# A nanobody against a Chloroflexia winged helix-turn-helix domain-containing protein

Target, a winged helix-turn-helix domain-containing protein from Chloroflexia (possibly a single domain of it): MARARAFDDEHQPASIAAATQSQTRWTDDEDAVLIERHDAHAYVLARELRRTLYSVRHRRDRLRRRGLLP

Starting nanobody, numbered sequentially along the chain: QVQLVESGGGLVQAGGSLRLSCTASGRTSSIAASAWFRQAPGKEREFLATVNWANGRTYYMDSVKGRFTISRDKGKNTVYLQMDSLKPEDTAVYYCTARLVDSPGKIYWGQGTQVTVSS

A model of the two together, with the target as the first chain:
Amino acid sequence: MARARAFDDEHQPASIAAATQSQTRWTDDEDAVLIERHDAHAYVLARELRRTLYSVRHRRDRLRRRGLLP
Amino acid sequence: QVQLVESGGGLVQAGGSLRLSCTASGRTSSIAASAWFRQAPGKEREFLATVNWANGRTYYMDSVKGRFTISRDKGKNTVYLQMDSLKPEDTAVYYCTARLVDSPGKIYWGQGTQVTVSS
Repeated sequence: MARARAFDDEHQPASIAAATQSQTRWTDDEDAVLIERHDAHAYVLARELRRTLYSVRHRRDRLRRRGLLP
Repeated sequence: QVQLVESGGGLVQAGGSLRLSCTASGRTSSIAASAWFRQAPGKEREFLATVNWANGRTYYMDSVKGRFTISRDKGKNTVYLQMDSLKPEDTAVYYCTARLVDSPGKIYWGQGTQVTVSS
């Protein structure tokens, strides 16, 4: 936990700078990517989708609560 | 871009088997992974299984593990879903997908094939 939090704190600023979709709604296609790649690191997905690290973590948590993500 | 066409759906009795095929055309050399989803009437679309295109590694949701097998044939640009021990609750439209290595965030979908399992 402490190591994962330190990683997120260190890398969140870069993820914000690269996040060109910070205010756009999550699409069904993006959700399908998160579901298919459920075991990928959130930072990798954030860079690929051009969303913030915390946005990716939050969306995965929502999908998991709905039973759509393992 | 790729185009995906599913085939092999149909009507089958409970306990039976079907093999679905999904053939890709277009930028098929760029495919990173393929997956199968299904959607029954009134339900959310459900992820079933995925296969890595390069190395063939698979992942299955618990609801189908042990009954369904995903595989791919790179030479035919085709991904398969072998479905055994079918149950009426497997009745749905089945969709294949492909994700390309150079288009993160984009999923290509087939039009779907109907599978109906009668008791």

All structures and effects on binding below were computational predictions, and none was measured.

## 1. Y59→F

Binder Y59, in CDR2, lay against target loop residues H38 and P70. In the Y59→F variant, the predicted hold on the target was essentially unchanged. Phenylalanine met the same residues, suggesting that the hydroxyl added little. The starting design remained the baseline.

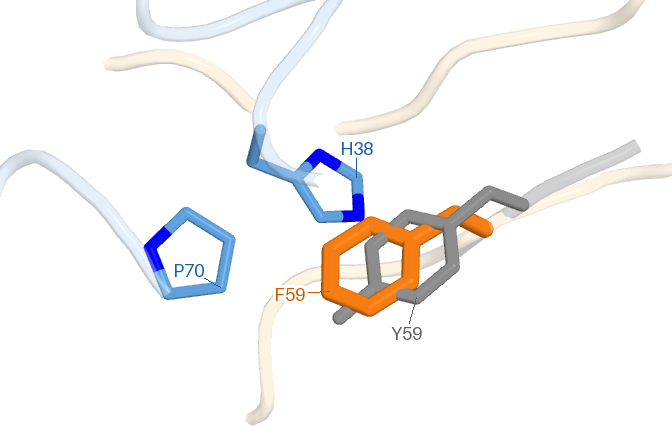
Y59→F beside target H38 and P70, with the old side chain gray, the new one orange and target residues blue. Dashes in these pictures mark polar contacts in a single prediction; the description keeps to bonds found in a majority of the models.

## 2. A33→T

Binder A33, in CDR1, only grazed target E36. Under A33→T, the modelled interaction was disfavoured. Threonine formed a hydrogen bond to E36, so the contacts did not explain the loss, though a branched side chain may have fitted poorly here. Alanine stayed.

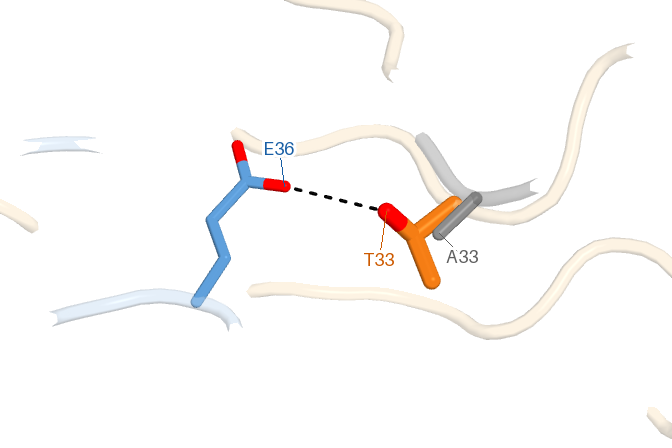
A33→T with target E36.

## 3. T50→H and G105→T

Binder T50, in CDR2, hydrogen-bonded to target E36, while G105, in CDR3, skimmed target D29, E30, V33 and L49. Together, T50→H and G105→T were a predicted upgrade and became the baseline.

Histidine lay against E36 and hydrogen-bonded to both its side chain and its backbone. Threonine settled against E48 and L49 on a target helix. Either could have helped, and this variant alone could not divide the credit.

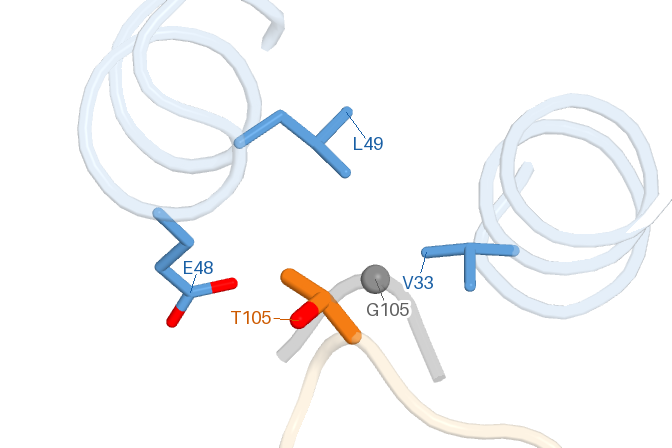
G105→T with target V33, E48 and L49.

## 4. Y59→Q

The ring of binder Y59 still rested on target H38 and P70. Carrying Y59→Q, the nanobody was predicted to bind more weakly than the baseline, and tyrosine was kept.

Glutamine hydrogen-bonded to target H38 and D39, and binder M61 and R99 gained packing against target L69 and E36, respectively. However, the ring contacts disappeared, as did the bond from binder H50 to the E36 backbone. An aromatic face probably suited the histidine and proline better than a flexible amide did.

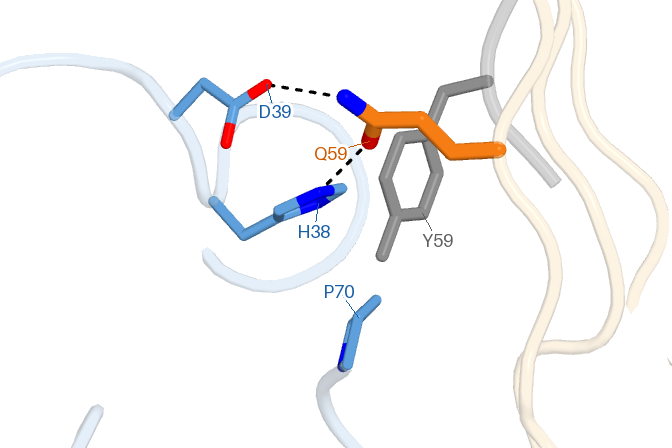
Y59→Q with target H38, D39 and P70.

## 5. R99→Y

Binder R99, in CDR3, formed a salt bridge with target E36 and leaned on target R37 despite their like charges. In the R99→Y variant, the computed hold was far weaker, and the mutation was dropped. No reliable pose emerged. Losing the positive partner of E36 probably cost more than relieving any repulsion from R37 could repay.

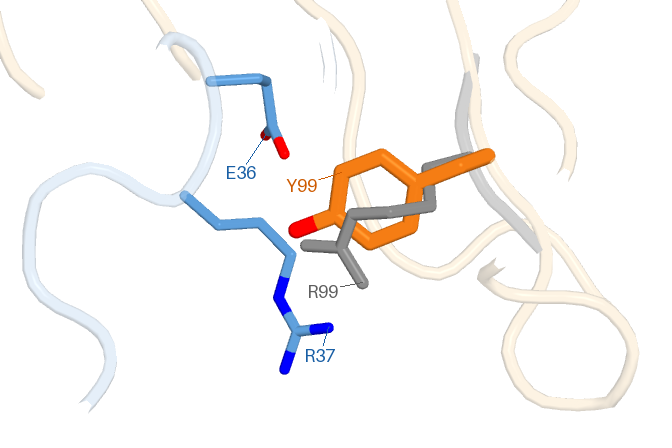
R99→Y laid onto the earlier design's pose, with target E36 and R37.

## 6. K106→E

Binder K106, in CDR3, had formed a salt bridge with target D29 in the starting design but only brushed it in the baseline. Under K106→E, the predicted interaction was strongly disfavoured, so lysine stayed. The complex could not be placed with confidence. Glutamate may have been repelled by D29 and its acidic neighbours.

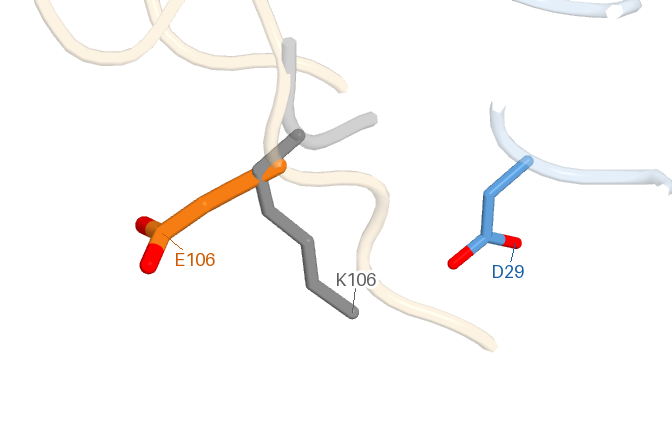
K106→E with target D29.

## 7. P104→L

Binder P104, in CDR3, sat against target E48. P104→L was a large downgrade to predicted binding and was discarded. With no dependable pose, the cause remained uncertain. Proline restricts the backbone, and it may have held CDR3 in a shape that the bulkier, more flexible leucine could not maintain.

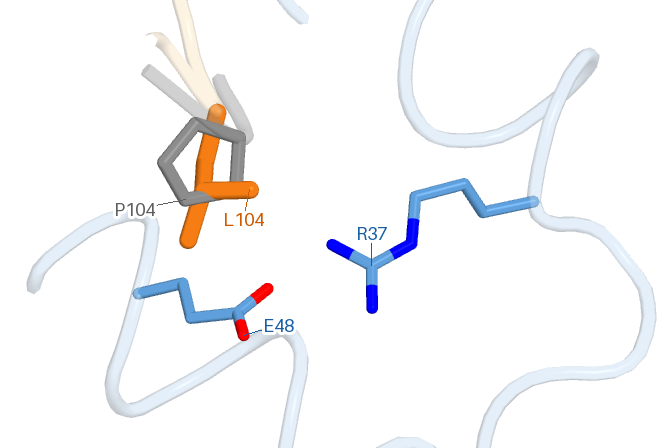
P104→L with target R37 and E48.

## 8. T105→K and K106→A

Binder T105 rested on target E48 and L49, and K106 made marginal contact with target D29. Carrying T105→K and K106→A, the nanobody was predicted to be a far weaker binder, and neither mutation was kept.

The binding arrangement became uncertain. A long lysine might have disrupted the fit at 105, or the charge at 106 might have been missed, but the two effects could not be separated.

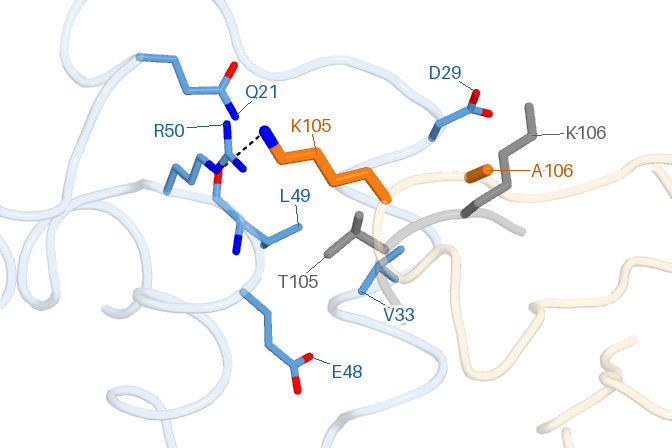
T105→K and K106→A with target Q21, D29, V33, E48, L49 and R50.

## 9. T105→S

The same binder threonine, nestled against target E48 and L49, was next changed alone. In the T105→S variant, the modelled hold was weaker, and threonine was retained. Serine scarcely reached either residue. Since it kept the hydroxyl but lacked the methyl group, the methyl probably supplied the useful packing.

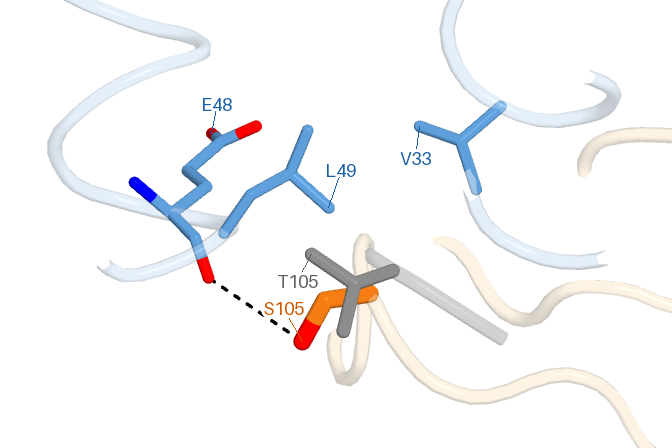
T105→S with target V33, E48 and L49.

## 10. A35→N

Binder A35, in CDR1, lay just within reach of target E36. Under A35→N, the computed interaction was heavily disfavoured, and the baseline stood. There was no trustworthy pose to inspect. Asparagine may have crowded the space where binder H50 and R99 met E36.

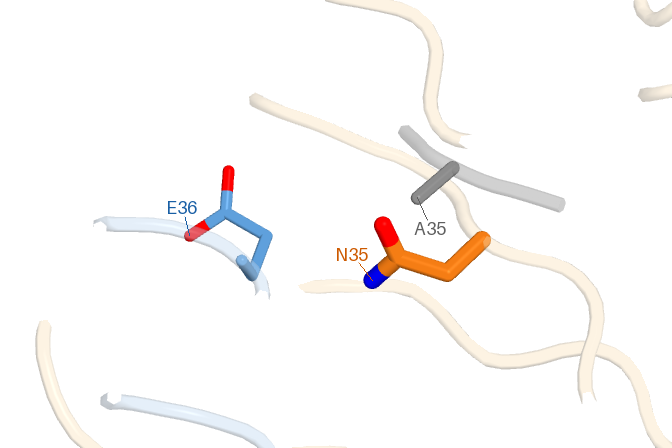
A35→N with target E36.

## 11. A33→G

Binder A33 had only glancing contact with target E36. A33→G was a major predicted downgrade, gave no convincing pose and was rejected. So faint a contact did not account for the loss. Taken with the threonine variant, it suggested that alanine was small enough to fit while steadying CDR1 better than glycine.

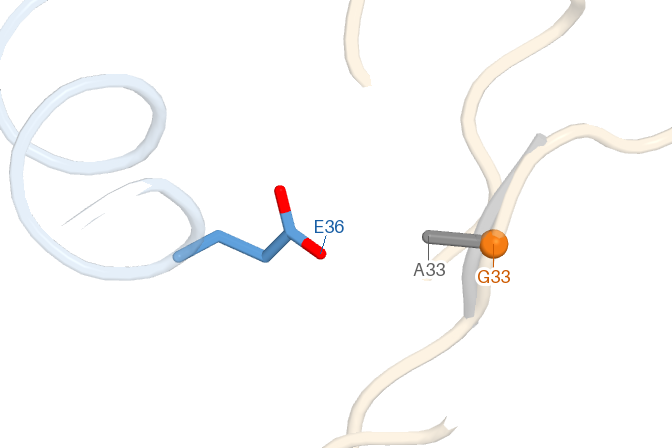
A33→G laid onto the earlier design's pose, with target E36.

## 12. R99→I

Binder R99 paired its charge with target E36 and ran alongside target R37. Carrying R99→I, the nanobody was expected to bind far more weakly, so arginine stayed. As with tyrosine, no pose was reliable. Neither an aromatic nor an aliphatic replacement served, which pointed to a need for arginine's charge and reach.

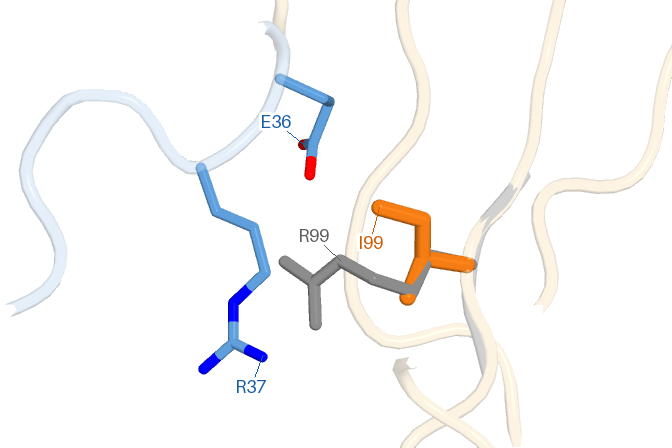
R99→I laid onto the earlier design's pose, with target E36 and R37.

## 13. H50→T

Binder H50 engaged target E36 through packing and through hydrogen bonds to its side chain and backbone. In the H50→T variant, the predicted hold was weaker, and histidine was kept.

Threonine preserved only the side-chain bond. Because T105 remained in place, this reversal showed that histidine contributed in its own right, probably by reaching more of E36.

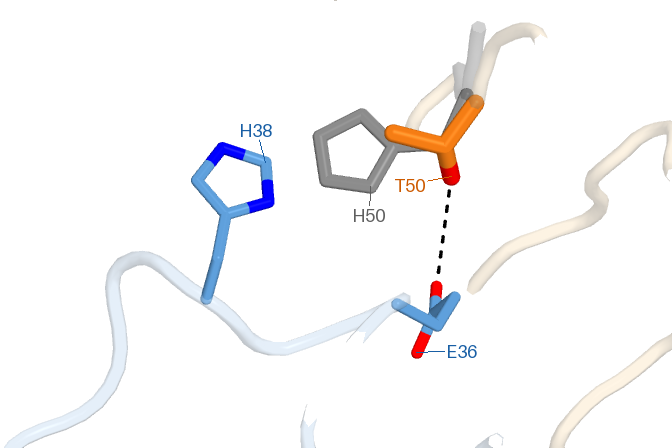
H50→T with target E36 and H38.

## 14. Y59→F

Binder Y59 lay on target H38 and P70, as in the first variant, but the nanobody now carried H50 and T105. Under Y59→F, the modelled interaction was favoured, and this variant became the baseline.

Phenylalanine touched the same residues, so the contacts did not explain the gain. The earlier mutations may have subtly changed how the ring sat. Across the variants at 59, the ring appeared valuable and the hydroxyl dispensable.

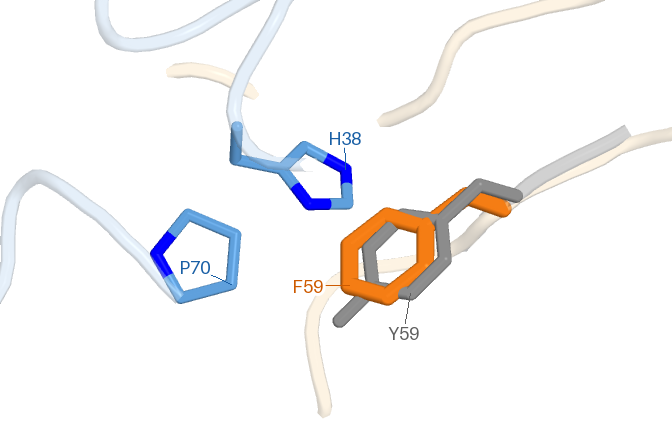
Y59→F with target H38 and P70.

## 15. I107→L

Binder I107, in CDR3, packed against A32 and V33 on a target helix. I107→L was an upgrade to predicted binding and was carried into the baseline. Leucine kept those contacts and extended to target E36. Branching farther from the backbone probably let it follow the helix surface more closely without added bulk.

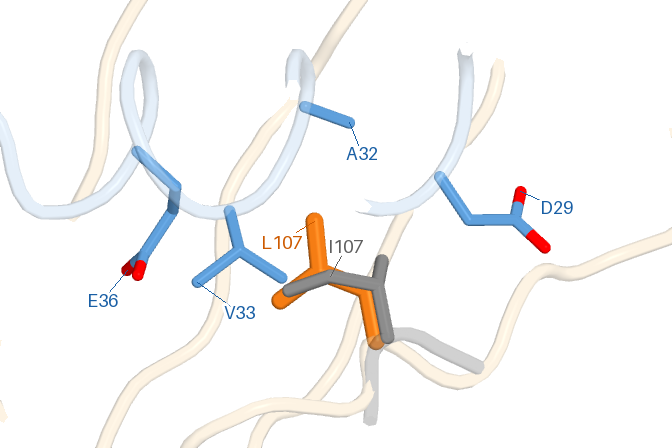
I107→L with target D29, A32, V33 and E36.

## 16. L107→F

Binder L107 covered target A32, V33 and E36. Carrying L107→F, the nanobody was predicted to bind far more weakly than the baseline, and leucine stayed.

Phenylalanine kept these contacts and added target D29. Binder H50 regained packing on E36, and binder W109 hydrogen-bonded to D29. However, binder F47 lost touch with target H38, and the backbone of binder P104 lost a hydrogen bond to target R37. The larger ring probably shifted the nanobody, gaining local contact at the expense of the wider fit.

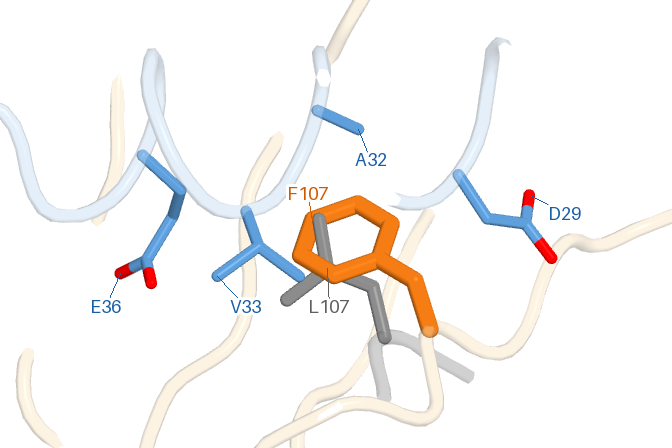
L107→F with target D29, A32, V33 and E36.

## What the target wanted from a binder

The best design carried T50→H, Y59→F, G105→T and I107→L. Its interface was modelled with confidence, and its predicted binding was far better than that of the start.

Final sequence: QVQLVESGGGLVQAGGSLRLSCTASGRTSSIAASAWFRQAPGKEREFLAHVNWANGRTFYMDSVKGRFTISRDKGKNTVYLQMDSLKPEDTAVYYCTARLVDSPTKLYWGQGTQVTVSS

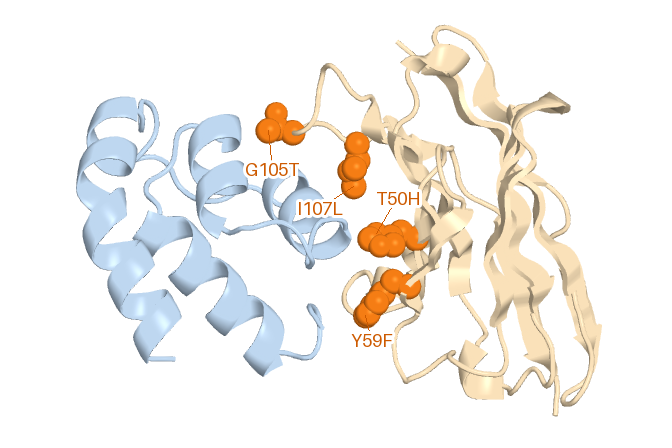
The final complex, with the target pale blue, the binder pale orange and the side chains that differ from the start as orange spheres.

The predictions favoured a binder organised around target E36, with histidine at 50 for hydrogen bonding and arginine at 99 for a salt bridge. They also favoured closely fitted packing: phenylalanine at 59 on target H38 and P70, threonine at 105 on E48 and L49, and leucine at 107 along A32, V33 and E36. Proline at 104, lysine at 106 and alanines at 33 and 35 were best left alone.

The framework also contributed, although it was never varied. Binder F37 and W109 met target A32, F47 met I35 and H38, and M61 met P70. Binder E44 formed a salt bridge with target R66 and rested on L68, while R45 hydrogen-bonded to the backbone of target D28.

The predictions argued against uncharged replacements at 99, a negative charge at 106, losing the ring at 59, trimming the side chains at 50 or 105, and aromatic bulk at 107. New hydrogen bonds or extra contacts were not enough unless the side chain also suited the surrounding fit.